Editing a nanobody against a STAS/SEC14 domain-containing protein

The target, from unclassified Betaproteobacteria: MTFDLVWRKRGLVIHFKGVVDGKTLLSATYAVQSDKRFDELLYMVADYTDCSEFSASGIDLDQTIAMTIASSLTNAKFRLARVSTNPQVIAAADGYAAMPLNAFTVHTFPTLETAFEWLGVENL

The starting nanobody, numbered sequentially like the target: QVQLQESGGGLVQAGGSLRLSCVASGRISSKAVFVWFRQAPGKERKFVAAINEGRSAYAESVKGRFTISRDNAKNTVHLQMNSLKPEDTAVYYCHSFLLGSIDSYWGKGTQVTVSS

Modelled complex:
Amino acid sequence: MTFDLVWRKRGLVIHFKGVVDGKTLLSATYAVQSDKRFDELLYMVADYTDCSEFSASGIDLDQTIAMTIASSLTNAKFRLARVSTNPQVIAAADGYAAMPLNAFTVHTFPTLETAFEWLGVENL
Amino acid sequence: QVQLQESGGGLVQAGGSLRLSCVASGRISSKAVFVWFRQAPGKERKFVAAINEGRSAYAESVKGRFTISRDNAKNTVHLQMNSLKPEDTAVYYCHSFLLGSIDSYWGKGTQVTVSS
Repeated sequence: MTFDLVWRKRGLVIHFKGVVDGKTLLSATYAVQSDKRFDELLYMVADYTDCSEFSASGIDLDQTIAMTIASSLTNAKFRLARVSTNPQVIAAADGYAAMPLNAFTVHTFPTLETAFEWLGVENL
Repeated sequence: QVQLQESGGGLVQAGGSLRLSCVASGRISSKAVFVWFRQAPGKERKFVAAINEGRSAYAESVKGRFTISRDNAKNTVHLQMNSLKPEDTAVYYCHSFLLGSIDSYWGKGTQVTVSS
């Protein structure tokens, strides 16, 4: 597993580790969205701090983006924080988060501390 | 098994309009999500618009110009594209899936070319 899920009260932290490709993102998205706790989430943190390589592209990335946007159509209060200083991760997040105005809010932060501050929740 | 077929692409002058259709064959849930992506030559595929049972979302570059709509009786999703610009030139792909399912479907795409 190149990711770990840490479920909190109405929140989720995903810790990505090592090489993150499109299949990793898709697997993580599926694991999250098929869990019964998903419907009650108010926030999610995608933590790329320990990601050594980000190579997500192609149809798996497109599907991951589509699944994330779709969940925002059902939960407009849902907030997604991404934690990374990796330009490839930031570029993927920015191209994706640049729009839709009536979808949930997505922001990228350099550290977990700043992400949790934005979310208004306690750090692990 | 679900198959998606796009149609309605073509050549149009800047400022013109096109209406794309995506017809789903086979059994598809009314709760399925439909998404339009587009891919310009030499570029990565980009999100355009999405619709579920009752809500829609748009990329900022097309908001106010494009409208996604759905006709469940005909298993069809449309993309009305107005005020077209040369930047809208791309192959447009229809994508569908059910939230929380591993199954997803892609059409083969339809070419839209906007001349200046």

Nothing here is measured; every structure and every effect on binding is a prediction.

1. Q: Would R to F at position 55, in the binder's CDR2, likely compromise its hold on the target? A: Yes, the predicted hold is far weaker, so the starting design stays. R55 lies against target L73 and hydrogen-bonds to its backbone. Phenylalanine cannot make that bond, which may explain the loss, but the variant's placement is too uncertain to show new contacts.

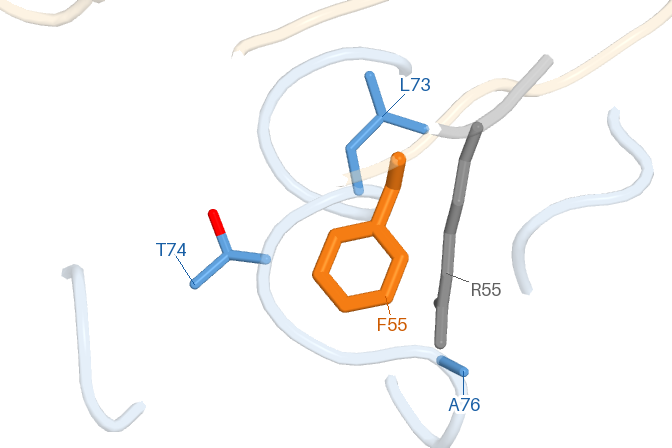
R to F at position 55 near target L73, T74 and A76, with the old side chain gray, the new one orange and target residues blue. These views use one predicted model apiece and draw its polar contacts as dashes; the description keeps to bonds found in a majority of the models.

2. Q: In CDR3, would G to K at position 100 with S to Q at position 101 be a gain or a loss? A: A predicted gain, and both edits carry forward. The old residues only graze the target around Y30, as do the new ones. Nearby, the backbone of binder I102 gains a hydrogen bond to target Q63. The loop may sit better, though neither edit can be credited alone.

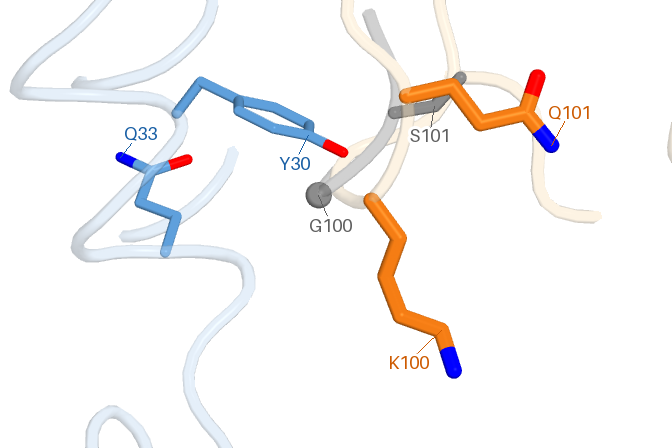
G to K at position 100 and S to Q at position 101, near target Y30 and Q33.

3. Q: Does R to L at position 55 with F to Y at position 97, in CDR3, damage the interface? A: Yes, predicted binding suffers, and both edits are dropped. Leucine still meets target L73 but loses the backbone hydrogen bond. Binder F97 rests on target A66, M67 and A70; tyrosine hydrogen-bonds to target Q33 but leaves A66. Binder F37 also shifts from target D62 to I65. Either edit could be responsible.

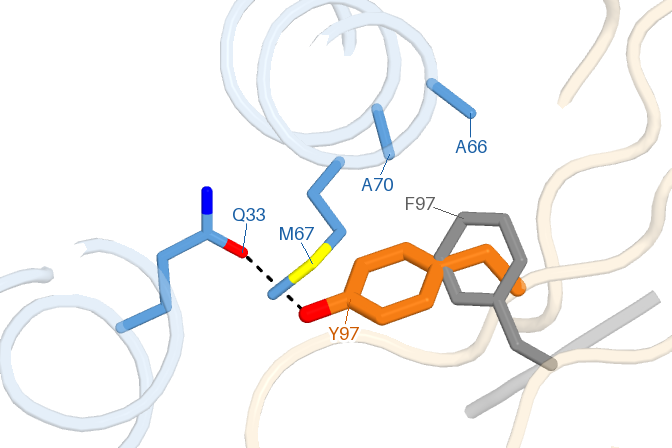
F to Y at position 97, with target Q33, A66, M67 and A70.

4. Q: With Y to M at position 58, in CDR2, and L to A at position 99, in CDR3, is binding stronger or weaker? A: Neither; it is predicted to be about equal, and the edits are not kept. Either residue at 58 only brushes target P100. Alanine gives up the leucine's contacts with target A70 and S71, and binder I102 leaves target Y30. Those contacts seem dispensable here, unless methionine somehow compensates.

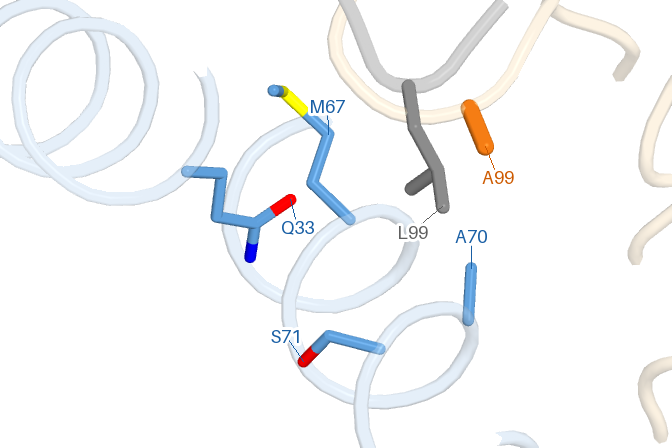
L to A at position 99, with target Q33, M67, A70 and S71.

5. Q: Is A to G at position 59, in CDR2, a gain, a loss or neutral? A: Neutral in the prediction, so alanine stays. It has no lasting contact with the target, and glycine merely skims target P100. Removing a methyl group at the rim probably leaves the interface much as it was.

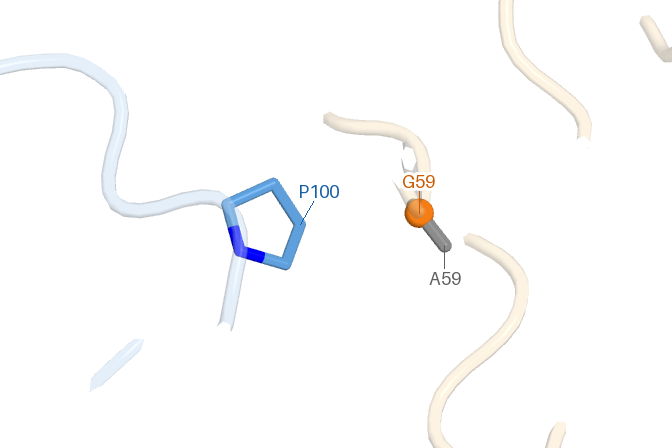
A to G at position 59, near target P100.

6. Q: True or false: relative to the best design so far, L to V at position 99 with I to L at position 102 favors binding. A: False; it is predicted to disfavor binding heavily, and neither edit is kept. Binder L99 touches target A70 and S71, while I102 lies on target Y30 and bonds through its backbone to target Q63. The variant cannot be placed reliably. Both edits keep CDR3 hydrophobic but alter side-chain branching, so shape may be the trouble.

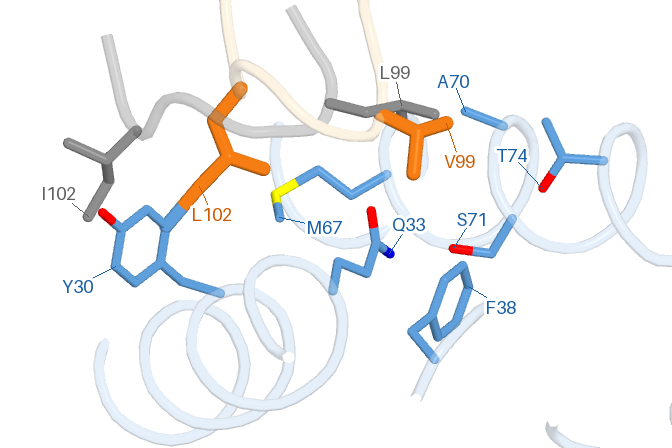
L to V at position 99 and I to L at position 102, with target Y30, Q33, M67, A70 and S71.

7. Q: Would N to I at position 52, in CDR2, likely loosen the binder's grip? A: Unlikely; the predicted grip tightens, and this becomes the best design so far. Asparagine meets target L73, whereas isoleucine reaches both L73 and T74. Binder A57 now also contacts L73, and binder L99 contacts T74. A nonpolar side chain plausibly suits this hydrophobic stretch of helix better than an amide does.

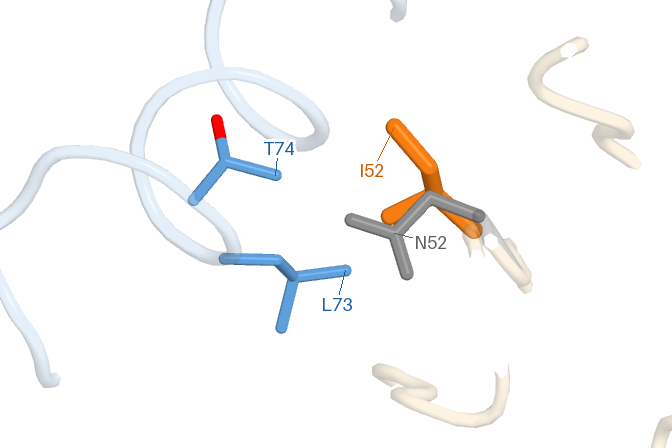
N to I at position 52, with target L73 and T74.

8. Q: Would K to G at position 100, restoring the original residue, be a gain or a loss? A: Neither, by the prediction, and lysine stays. In the best design so far, K100 lies against target S34 and forms a salt bridge with target D39. Glycine only grazes target Y30, Q33 and S34, while binder L99 picks up target S71. The salt bridge apparently adds little, as is common where water competes for the charges.

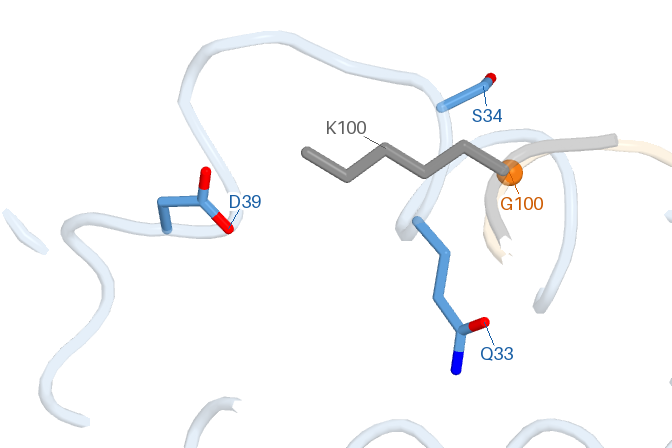
K to G at position 100, with target Q33, S34 and D39.

9. Q: Does I to T at position 52 with F to V at position 97 harm the interface? A: Yes, predicted binding suffers badly, and both are discarded. Threonine keeps target L73 but loses T74, and valine keeps target A66 and M67 but loses A70. Binder A57 also leaves L73. New contacts elsewhere, including binder V35 with target A66, do not make up the difference. Both side chains shrink, probably leaving the helix less well covered.

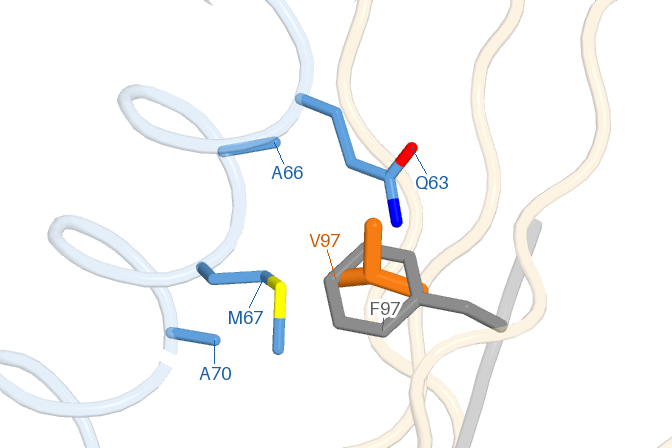
F to V at position 97, with target Q63, A66, M67 and A70.

10. Q: With K to R at position 100, is binding stronger or weaker? A: About equal in the model, so lysine remains. Arginine preserves the salt bridge with target D39 and the contact with S34, and adds target Q33. Since glycine also does about as well, this position appears tolerant of both size and charge.

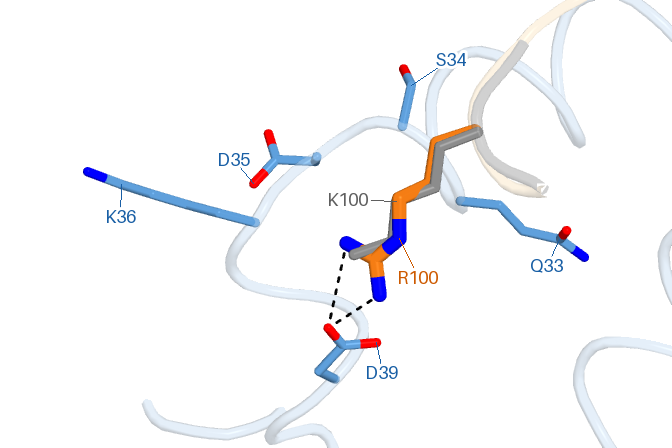
K to R at position 100, with target Q33, S34 and D39.

11. Q: Is F to P at position 97 with I to V at position 102 a gain, a loss or neutral? A: A large predicted loss, so neither is kept. No dependable binding arrangement emerges. Proline removes the ring that covers target A66, M67 and A70, and it constrains the backbone. Valine shortens the side chain that meets target Y30. Either change might unseat CDR3.

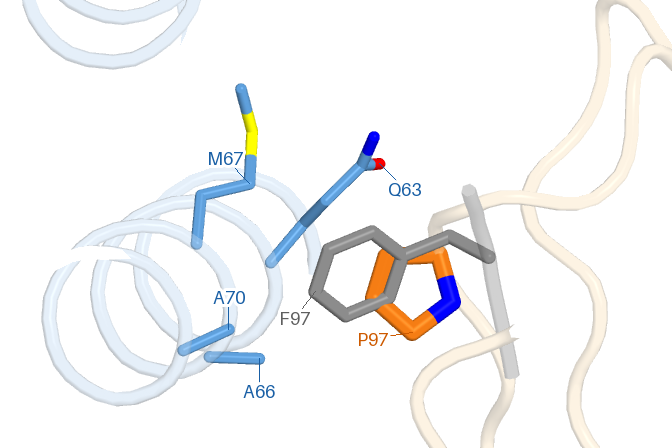
F to P at position 97, laid onto the earlier design's pose, with target Q63, A66, M67 and A70.

12. Q: True or false: I to P at position 52 with Y to I at position 58 favors binding. A: False; predicted binding is far weaker, and both are set aside. Proline touches target L73 but no longer T74, and position 58 loses its faint contact with target P100. Proline might also distort CDR2, though the two edits' effects cannot be separated.

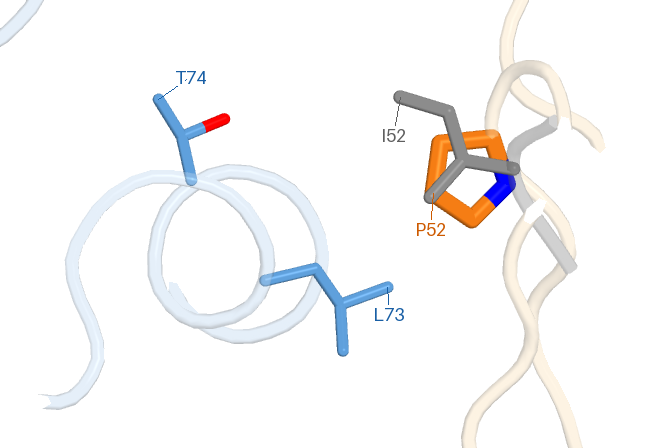
I to P at position 52, with target L73 and T74.

13. Q: Would V to T at position 35, in CDR1, with S to T at position 56, in CDR2, likely weaken the hold? A: Unlikely; the hold is expected to tighten, and both edits carry forward. T35 settles against target A66, which valine only brushes, while position 56 stays marginal to target L73. Binder K100 gains a hydrogen bond to the backbone of target Q33, and binder F97 loses target A70. These mixed changes do not clearly explain the gain or assign it to one edit.

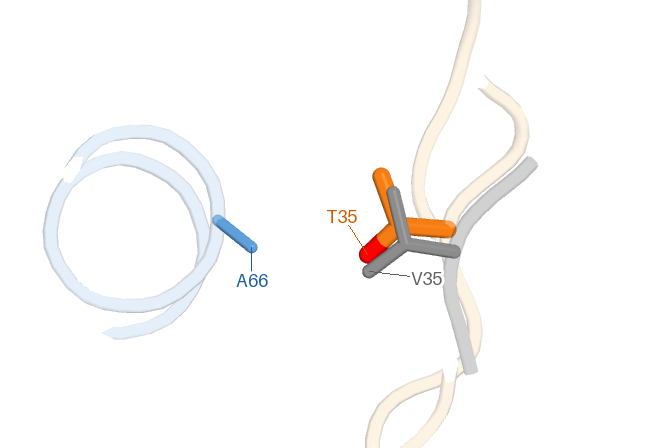
V to T at position 35, with target A66.

14. Q: Would I to L at position 102, on its own, be a gain or a loss? A: A large predicted loss, so isoleucine stays. I102 now contacts target L26 and Y30 and bonds through its backbone to target Q63. Leucine keeps Y30 and meets S34 but loses the others, and the binder shifts. Binder R55 loses its side-chain contact with target L73, F97 leaves target A66, and K100 loses its bond to target Q33. Isoleucine's branching seems to position the loop, and this edit could also account for variant 6.

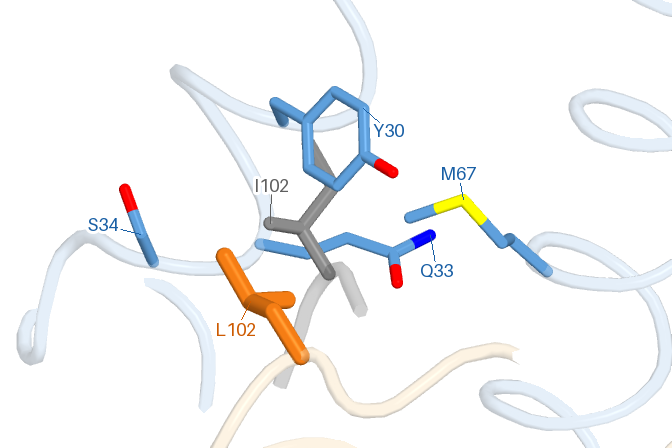
I to L at position 102, with the old binder laid onto the new pose, near target Y30, Q33, S34 and M67.

15. Q: Does F to W at position 97 damage the interface? A: Yes, predicted binding suffers greatly, and phenylalanine stays. Tryptophan keeps target M67 but trades A66 for A70, while binder L99 loses target A70 and T74. The larger ring probably fits poorly here and displaces its neighbor.

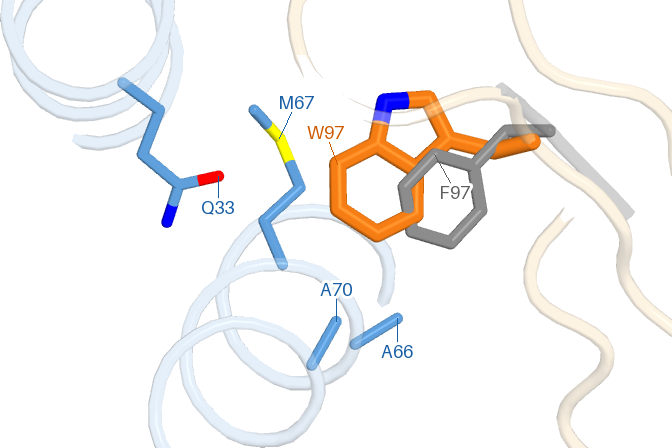
F to W at position 97, with target Q33, A66, M67 and A70.

16. Q: With A to M at position 59 and I to L at position 102, is binding stronger or weaker? A: Far weaker in the prediction, and neither is kept. Methionine makes no stable target contact, where alanine now skims target P100. Leucine again keeps target Y30 but loses L26 and the Q63 bond. Binder F37, F97 and L99 lose target D62, A66 and A70 respectively, although L99 gains target Q33. Leucine alone is already very costly, and methionine does not rescue it.

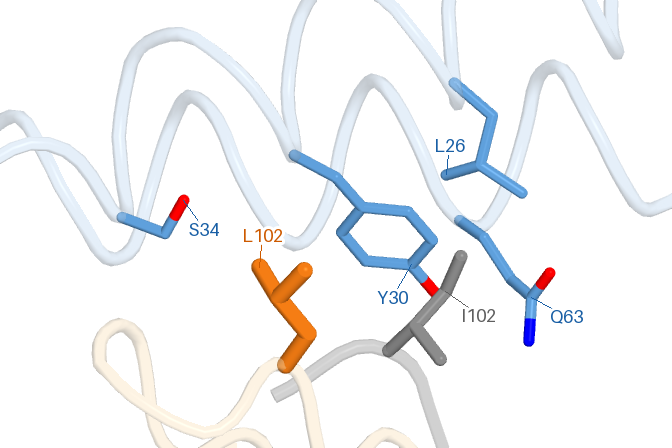
I to L at position 102, with target L26, Y30, S34 and Q63.

The best design overall is variant 13, with a confidently modelled interface and far better predicted binding than the start. It carries V to T at position 35, N to I at 52, S to T at 56, G to K at 100 and S to Q at 101.

Its sequence: QVQLQESGGGLVQAGGSLRLSCVASGRISSKAVFTWFRQAPGKERKFVAAIIEGRTAYAESVKGRFTISRDNAKNTVHLQMNSLKPEDTAVYYCHSFLLKQIDSYWGKGTQVTVSS

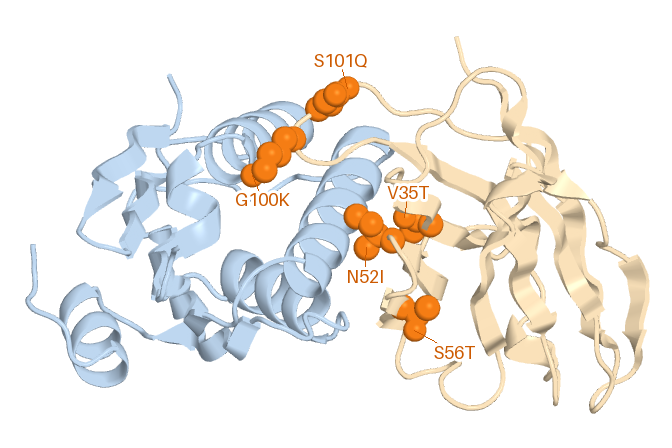
The final complex, with the target pale blue, the binder pale orange and side chains that differ from the start as orange spheres.

The predictions favor a binder that covers the target's helical face from I59 to T74 with closely fitted, mostly nonpolar side chains. Binder I52 covers target L73 and T74, and F97 covers target A66 and M67. Binder I102 reaches target L26 and Y30 while its backbone bonds to Q63. Binder R55 appears to supply a useful hydrogen bond to the backbone of target L73.

Around these, binder T35 meets target A66, and S104 bonds to target Q63. The unedited framework adds F37, F47 and W106 along the helix, with a salt bridge from R45 to target D62. Binder position 100 accepts glycine, lysine or arginine, and 59 accepts alanine or glycine.

The predictions most clearly disfavor phenylalanine at binder position 55, tryptophan at 97 and leucine at 102. Threonine or proline at 52, and tyrosine, valine or proline at 97, also look unfavorable, though each appears only alongside another edit. At the central positions, the models favor a precise shape over hydrophobic bulk alone.